# Shaping a nanobody against glutathione transferase GstA

An arginine, with a long, greasy stem and a charged tip, stood out from a largely helical patch on glutathione transferase GstA of Pseudomonadota. That patch was the site for the nanobody varied here. All structures and effects on binding described below came from computer prediction, and none was measured in a laboratory.

Target sequence: MKLYYSAGSCGLASQIALREAGQRFDLVAVDFRTKTTSEGDYLQVTPKGFVPALKLDDGDVITEGAVILQWIADRDPDAGLLPPFGTRQRYEALEWLNFVATDLHKNFAVMFSPVLDADSKARFAEKNLIGKFQYVDRHLSTRDYVLGGKFCVADGYLYNVLCWPGRVNLDATGYASIRNFMARMEQRPSVRASLKAEGLLS

Starting nanobody: QLQLVESGGGLVQAGGSLRLSCTASGSTALMGWFRQGPGKEREFVASITGLIGWTYYADSVKGRFTISRDNAKNTLYLQMNSLKSEDTAVYYCAAVGLGDPVDKFPHWGKGTRVTVSS

Co-folded model of the target and the binder:
């Protein structure tokens, strides 16, 4: 399999999941300015032009980070990266994946915008992100991972997105349980290897 | 065994600034600063994670103190601005080693004294 990614972006979650599952894959870096890879035109891989994209061994391509994470987990159920299909716990995991993808990830996309000034971004974060951080912090105050004592792919996505506050000058310094979660995730071999592979760890 | 050595303490006037340093003998998952004022219990000041640098601050120092780290030198910093007499304490560097639970700091330095005069 090939994972198409951009360093420091949302592809980190998919890389973490692949390593947690022990699945074999190659990394292919995408240059977002030119929409190119070492293999040529990235739009030939996916006309959406977004990362991540997972190219399967048969040539089929899966896009959308939350969907890719479910694909990875369901290919190896014994790795325990998601609760079994049809269980209530499975829908709790899907709820977290959807929350991370929309309420956190897409709101951060606004914070990365080159067309908004700093005052507009600060007001946006106050209205749309701070309450979400408070929610996540309270949730993690009694749990090591979003579903409890066991890692799932939603934790990898949450970790990935929570790496971003410093890049957008968002003050996230008041969240002790998030701090502990981030440190716990950083001790996982999959996370350390993923950060190293993206050049984010010396 | 992970060793932590603080430096940079001293006497400073209220409203002044001071920078503390702590050198670790190896890599850490989490580093932080604690302090113990005269007649008080040891209290948390600030912490920072080892890889991406996620920070947390006690409310009493938020906006005045800045924690940072240099992973190449295994060194932790605390920039203390707008110092108050209440900041007078022995400041301790603490760390969580790789593989330790992150809710406790098992490794401690000997401390560096900060005195803020009015």
């Amino acid at each position: 399999m090939k994972l198409y990614y951009s360093a420091g972006s949302c592809g980190l979650a998919s890389q973490i999941a692949l390593r947690e599952a022990g699945q074999r894959f190659d990394l292919v870096a995408v240059d977002f300015r030119t929409k190119t890879t070492s293999e040529g035109d990235y739009l030939q891989v996916t006309p959406k032009g977004f990362v991540p994209a997972l190219k399967l061994d048969d040539g089929d391509v899966i896009t959308e980070g939350a969907v890719i994470l479910q694909w990875i987990a369901d290919r190896d159920p014994d790795a325990g990266l998601l609760p079994p299909f049809g269980t209530r716990q499975r829908y709790e995991a899907l709820e977290w994946l959807n929350f991370v993808a929309t309420d956190l990830h897409k709101n951060f996309a606004v914070m990365f915008s080159p067309v908004l000034d700093a005052d507009s971004k600060a007001r946006f974060a106050e209205k749309n992100l701070i309450g979400k951080f408070q929610y996540v912090d309270r949730h993690l105050s009694t749990r090591d991972y979003v579903l409890g004592g066991k890692f799932c792919v939603a934790d990898g996505y949450l970790y990935n997105v929570l790496c971003w506050p410093g890049r957008v000058n968002l003050d996230a310094t008041g969240y002790a349980s998030i701090r502990n979660f981030m440190a716990r995730m950083e001790q996982r071999p999959s996370v350390r290897a993923s950060l190293k592979a993206e050049g984010l760890l010396s | 065994q992970l060793q932590l050595v603080e430096s940079g303490g001293g006497l400073v006037q209220a409203g002044g600034s001071l920078r503390l340093s702590c050198t670790a003998s190896g890599s850490t998952a989490l580093m932080g600063w604690f302090r113990q004022g005269p007649g008080k219990e040891r209290e948390f000041v600030a912490s920072i994670t080892g890889l991406i640098g996620w920070t947390y601050y006690a409310d009493s120092v938020k906006g005045r103190f800045t924690i940072s780290r240099d992973n190449a030198k295994n060194t932790l910093y605390l920039q203390m601005n707008s110092l108050k007499s209440e900041d007078t304490a022995v400041y301790y560097c603490a760390a969580v080693g790789l593989g330790d639970p992150v809710d406790k700091f098992p490794h401690w330095g000997k401390g560096t004294r900060v005195t803020v005069s009015s």

Numbering is sequential along each chain and follows no antibody scheme. Residues cited with numbers above 118 belong to the target, and the rest to the binder.

In the starting model, the arginine, Arg179, was hydrogen-bonded to the binder's Ser47 and flanked by Leu30, Trp54 and Tyr56. Farther along the target helix, Glu186 met the binder's CDR2 loop and Gln187 met CDR3. Each variant was built on and compared with the template, meaning the best design up to that point.

## Variant 1

Changing Leu98 to Tyr and Val102 to Asn was predicted to diminish binding sharply. Leu98 had rested against target Arg192, and Val102 against Asn180, Ala183 and Arg184. The variant could not be placed reliably. Polar asparagine may have suited that helix face poorly, but the bulkier tyrosine could also have been responsible.

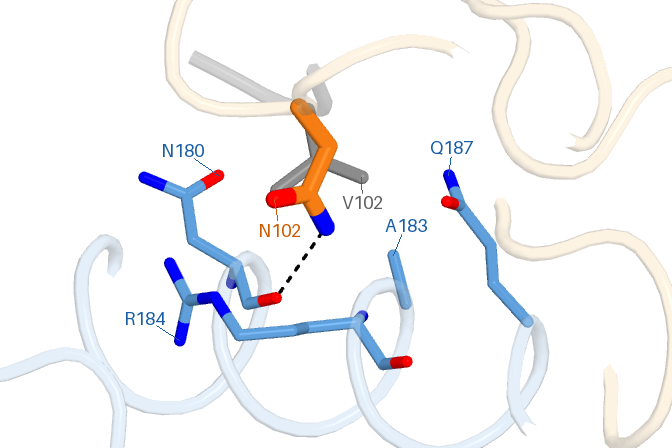
Val102 to Asn, with the old side chain gray, the new one orange, and target Asn180, Ala183, Arg184 and Gln187 blue. Only one of the repeated predictions is pictured each time, with dashes for its possible hydrogen bonds; the description keeps to bonds found in a majority of the models.

## Variant 2

Leu51 to Asn with Asp100 to Thr was expected to hurt binding. Leu51 had touched target Glu186, Arg192, Leu195 and Leu201, while Asp100 made a backbone hydrogen bond to Gln187. No dependable complex emerged. Since backbone bonds can survive a side-chain swap, losing leucine's hydrophobic surface seemed the likelier cost.

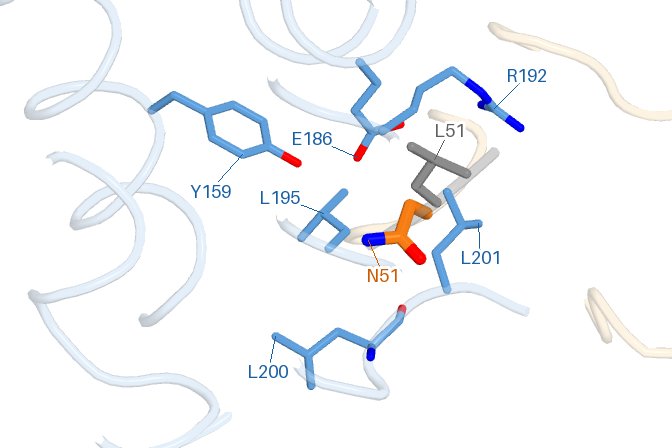
Leu51 to Asn, with target Glu186, Arg192, Leu195 and Leu201.

## Variant 3

Ile52 to Thr with Thr55 to Ala was predicted to boost binding. Thr52 kept isoleucine's contact with target Met182 and its backbone bond to Glu186. It left Cys163, settled against Tyr159 and Glu186, and added a side-chain hydrogen bond to the glutamate. Position 55 only grazed Ala172 and Thr173 before and after, while Ser47 gained packing against Arg179.

Threonine is branched like isoleucine but offers a hydroxyl, which plausibly explained the gain. Both changes entered the template.

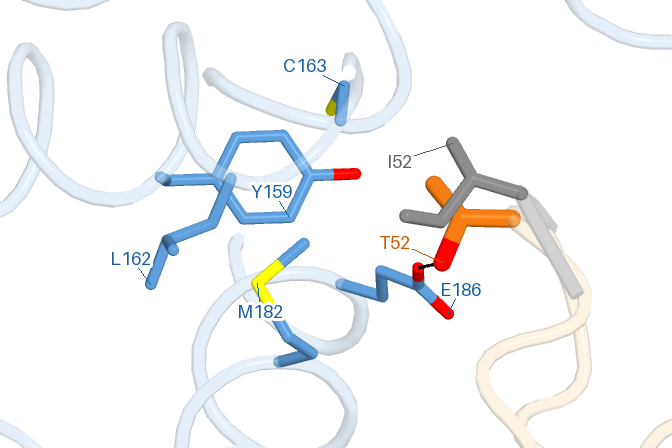
Ile52 to Thr, with target Tyr159, Cys163, Met182 and Glu186.

## Variant 4

Ala29 to Pro with Trp54 to Ser was predicted to be very harmful. Ala29 had touched target Gln187, and Trp54 had spread across Leu162, Ala172, Ile178, Arg179 and Met182. The new placement was uncertain. Serine is probably too small to cover that mostly hydrophobic surface, though proline may also have distorted its loop.

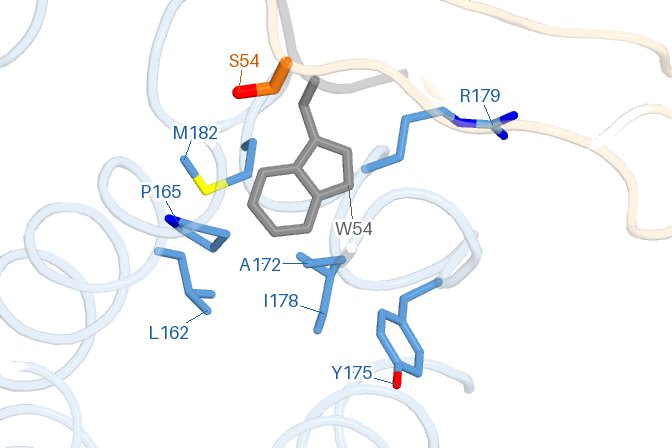
Trp54 to Ser, with target Leu162, Ile178, Arg179 and Met182.

## Variant 5

Changing Leu51 to Lys and Val102 to Trp was expected to hurt badly, and gave no trustworthy arrangement. Lysine would bring charge to where leucine had met target Leu195 and Leu201, a cost that nearby Glu186 might not repay. Tryptophan may have overfilled valine's place beside Ala183.

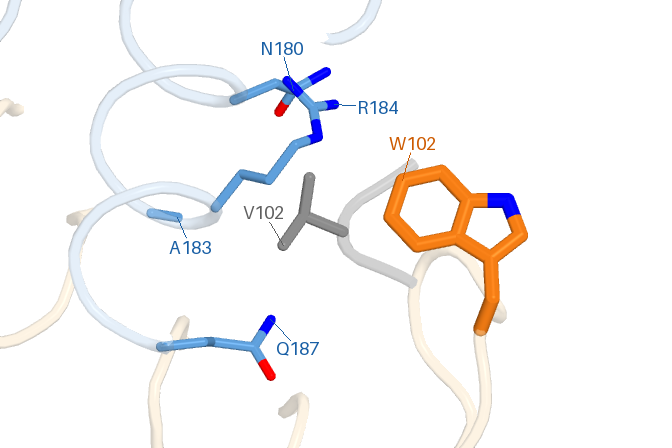
Val102 to Trp, laid onto the template's pose, with target Asn180, Ala183 and Arg184.

## Variant 6

Trp54 to Met with Val102 to Leu was predicted to diminish binding greatly. The template's packing around target Ile178 and Ala183 gave way to an unreliable model. Both replacements were hydrophobic, suggesting that shape mattered too: methionine lacks tryptophan's broad ring, and leucine reaches farther than valine.

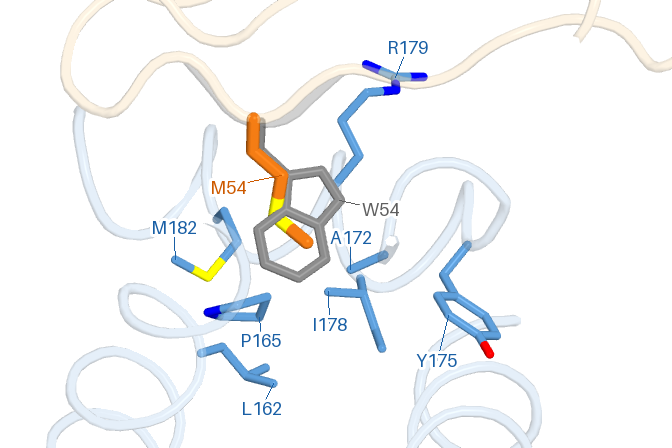
Trp54 to Met, with target Leu162, Ile178, Arg179 and Met182.

## Variant 7

Ser47 to Asn with Val102 to Ala was predicted to be strongly harmful. No clear binding mode remained. Asparagine may have disrupted serine's hydrogen bond to target Arg179, while alanine would offer less surface to Asn180, Ala183 and Arg184.

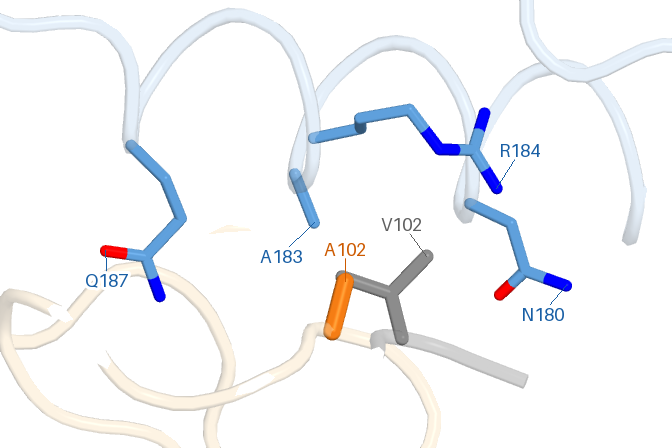
Val102 to Ala, with target Asn180, Ala183 and Arg184.

## Variant 8

Changing Ser47 to Ile and Thr49 to Arg was expected to hurt severely. Both original residues had lain against target Arg179, and Thr49 also against Ala183. The new contacts could not be trusted, but isoleucine cannot reproduce serine's hydrogen bond, and an arginine beside Arg179 could cause crowding and repulsion.

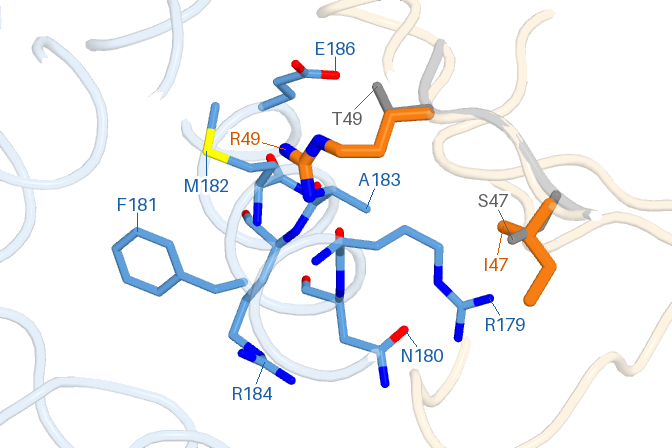
Thr49 to Arg and Ser47 to Ile, laid onto the template's pose, with target Arg179 and Ala183.

## Variant 9

Asp100 to Arg with Val102 to Asp was predicted to diminish binding. Position 100 kept its backbone bond to target Gln187 despite the charge reversal. Asp102 also made a backbone bond there, but lost valine's packing.

Elsewhere, Asp103 gained a salt bridge to Arg184 and Ala55 a backbone bond to Ala172. Thr52 lost its packing and backbone bond with Glu186, and Gly99 its bond to Gln187. The new polar links apparently did not cover the losses.

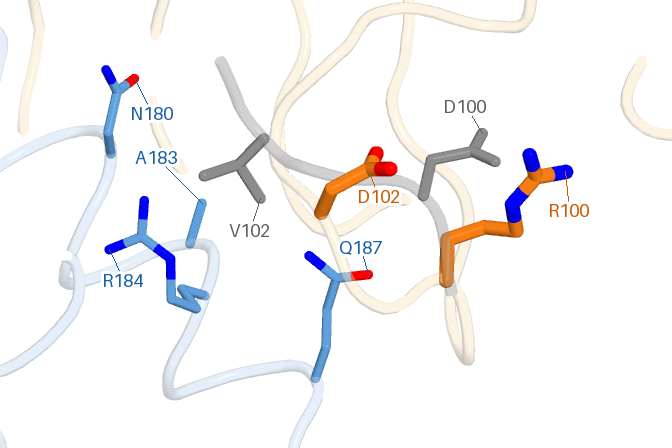
Val102 to Asp and Asp100 to Arg, with target Asn180, Ala183, Arg184 and Gln187.

## Variant 10

Leu30 to Tyr with Thr52 to Asn was predicted to be highly harmful, and left the binder's position unresolved. Tyrosine may have crowded target Arg179, where leucine had fitted. Asparagine, although able to form hydrogen bonds, may have matched Tyr159 and Met182 less well than threonine.

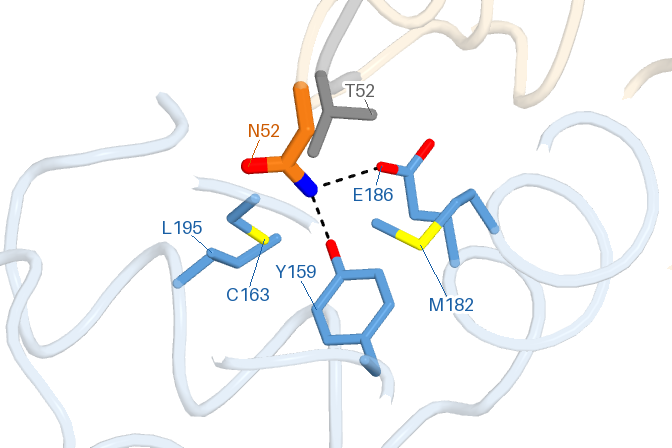
Thr52 to Asn, with target Tyr159, Met182 and Glu186.

## Variant 11

Changing Gly50 to Trp and Ala55 to Thr was expected to help binding. Position 50 only brushed target Glu186 with either residue. The restored Thr55, however, replaced alanine's faint contacts with backbone-to-backbone bonds to Ala172 and Gly174 and a hydrogen bond to Thr173.

Trp54 also reached Phe133, and Ala29 reached Ala183. In exchange, Ser47 lost packing against Arg179, Thr49 left Ala183, and Thr52 lost its backbone bond to Glu186. Closer pairing with the target loop probably helped, but Thr55 had lacked these bonds at the start, so they seemed to depend on its neighbors. Both changes were carried forward.

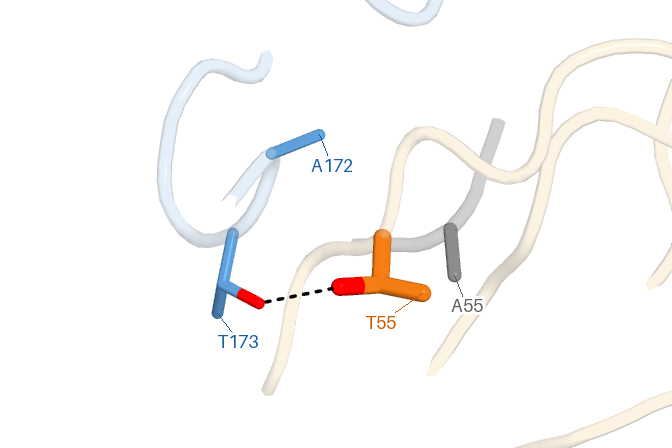
Ala55 to Thr, with target Ala172 and Thr173.

## Variant 12

Leu98 to Glu with Val102 to Leu was predicted to be harmful. Glu98 stayed against target Arg192 and added a salt bridge. Leu102 kept Ala183 and Arg184 but traded Asn180 for Gln187, whose backbone partner switched from Gly99 to Gly97. Surface salt bridges often yield little in water, and this one may not have offset a poorer fit at 102.

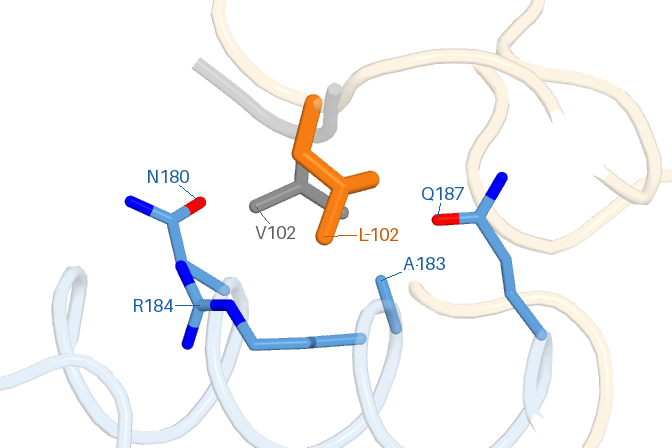
Val102 to Leu, with target Asn180, Ala183, Arg184 and Gln187.

## Variant 13

Ala29 to Asp with Val96 to Ile was predicted to diminish binding steeply. Ala29 had nestled against target Ala183 and Gln187. Aspartate gained a hydrogen bond to Gln187 and a salt bridge to Arg192, but sat near the negative Glu186. Position 96 stayed marginal.

Among other shifts, Thr52 lost its hydrogen bond to Glu186, and Val102 left Asn180. Repulsion and disturbed packing probably outweighed the new bonds.

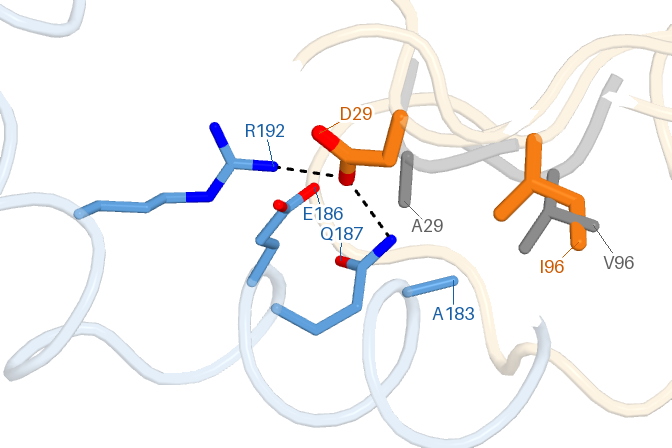
Ala29 to Asp and Val96 to Ile, with target Ala183, Glu186, Gln187 and Arg192.

## Variant 14

Changing Val96 to Ile and Leu98 to Arg was expected to hurt greatly. Position 96 lost its faint touch on target Gln187. Arg98 gave up leucine's packing against Arg192 and merely skimmed Gln187, perhaps because the positive side chains repelled each other.

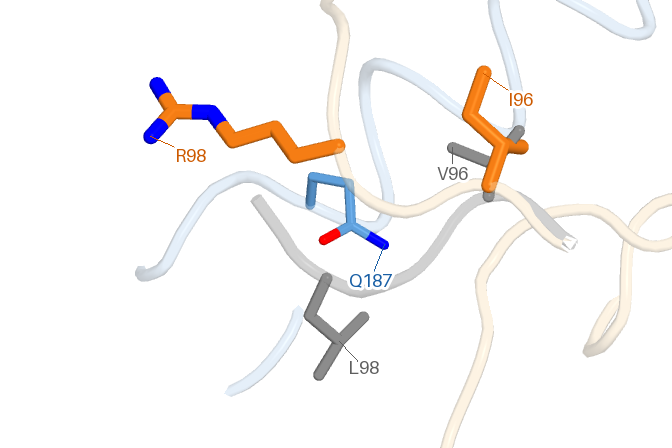
Leu98 to Arg and Val96 to Ile, with target Gln187 and the old binder laid onto the new pose.

## Variant 15

Leu30 to Trp with Gly97 to Tyr was predicted to be severely harmful. Leu30 had leaned on target Arg179, while Gly97 scarcely met Gln187. No credible complex was obtained, so crowding by the large rings was only a possible explanation.

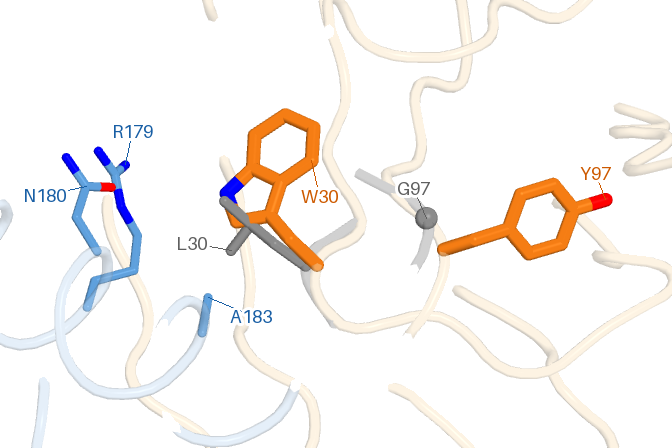
Leu30 to Trp and Gly97 to Tyr, laid onto the template's pose, with target Arg179, Asn180 and Ala183.

## Variant 16

Leu51 to Lys with Thr52 to Asp was predicted to diminish binding drastically. Leu51 had contacted target Glu186 and Leu201, while Thr52 lay against Cys163 and Met182 and bonded to Glu186. The variant's placement was doubtful. Charges would probably be costly in this partly hydrophobic area, and aspartate could repel Glu186.

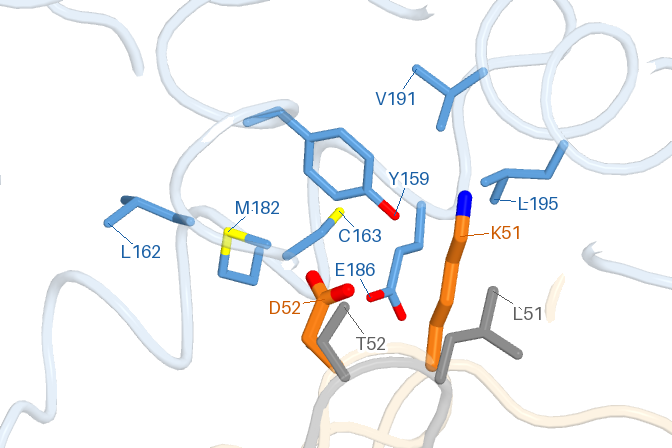
Thr52 to Asp and Leu51 to Lys, laid onto the template's pose, with target Cys163, Met182 and Glu186.

## Variant 17

Gly97 to Pro with Gly99 to Ala was predicted to be harmless but no real gain, so the template stayed. Position 99 lost its backbone bond to target Gln187, while Pro97 and Leu98 formed such bonds. The loop apparently had interchangeable ways to hold this glutamine.

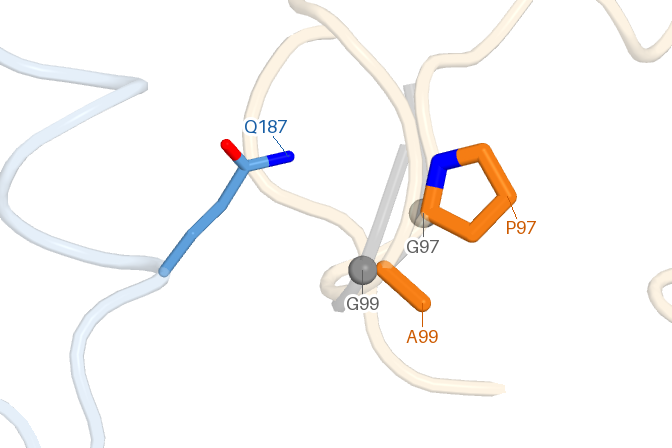
Gly97 to Pro and Gly99 to Ala, with target Gln187.

## Variant 18

Changing Thr52 to Trp and Gly99 to Asp was predicted to be helpful. Trp52 gave up the hydrogen bond to target Glu186 but kept Cys163 and Met182, added packing against Tyr159 and Leu200, and hydrogen-bonded to Tyr159. Asp99 hardly touched Gln187, and Gly97 took over the backbone bond.

A broad ring carrying its own hydrogen-bond donor plausibly suited this pocket, although neither change was tested alone. Both were kept.

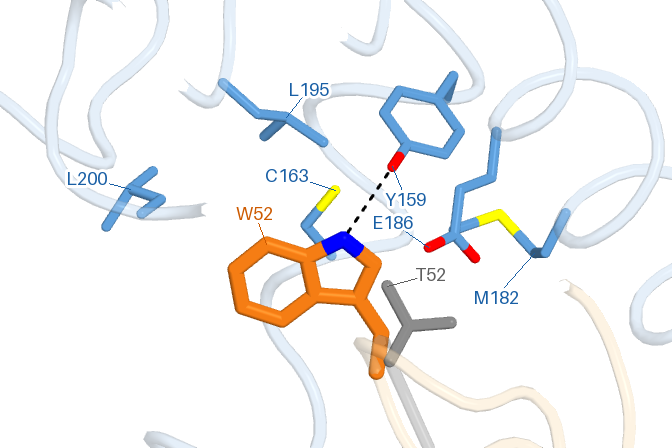
Thr52 to Trp, with target Tyr159, Cys163, Met182 and Leu200.

## The resulting design

Variant 18 was the best overall, with far better predicted binding than the start. Its net changes were Gly50 to Trp, Ile52 to Trp and Gly99 to Asp.

Final nanobody: QLQLVESGGGLVQAGGSLRLSCTASGSTALMGWFRQGPGKEREFVASITWLWGWTYYADSVKGRFTISRDNAKNTLYLQMNSLKSEDTAVYYCAAVGLDDPVDKFPHWGKGTRVTVSS

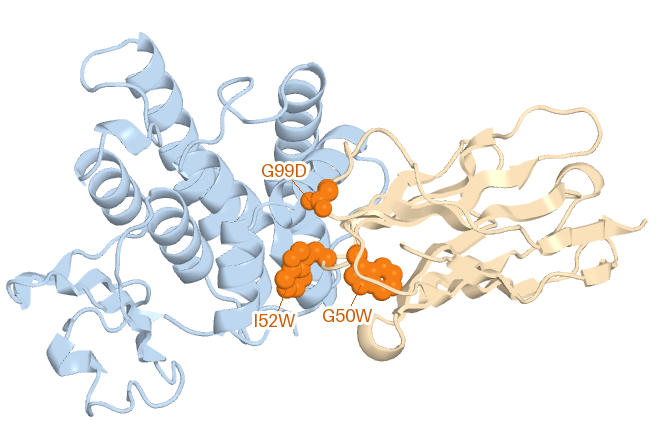
The final complex, with the target pale blue, the binder pale orange, and side chains differing from the start as orange spheres.

## What this target wants

Because changes came in pairs, these preferences are inferences. The predictions favored a hydrophobic CDR2: Trp54 across target Leu162, Ile178 and Met182, Leu51 against Leu201, and a residue at 52 that both packed and donated a hydrogen bond, with tryptophan in the best design. Beside these, Thr55 paired with the target loop from Ala172 to Gly174.

Around Arg179, the models favored keeping Leu30, the small hydroxyl residues Ser47 and Thr49, and Tyr56, which was never varied. They also favored compact Ala29 and Val102 against Ala183, and Leu98 against Arg192. CDR3 held Gln187 through backbone bonds and tolerated some variation at 97 and 99.

The predictions argued against extra bulk around Arg179, like charges near Arg179, Glu186 or Arg192, polar replacements for Leu51, and replacing Trp54 or Val102. Variants that gained salt bridges while disturbing close packing fared worse, so the favored approach was to preserve the fit first and add polar bonds where it allowed.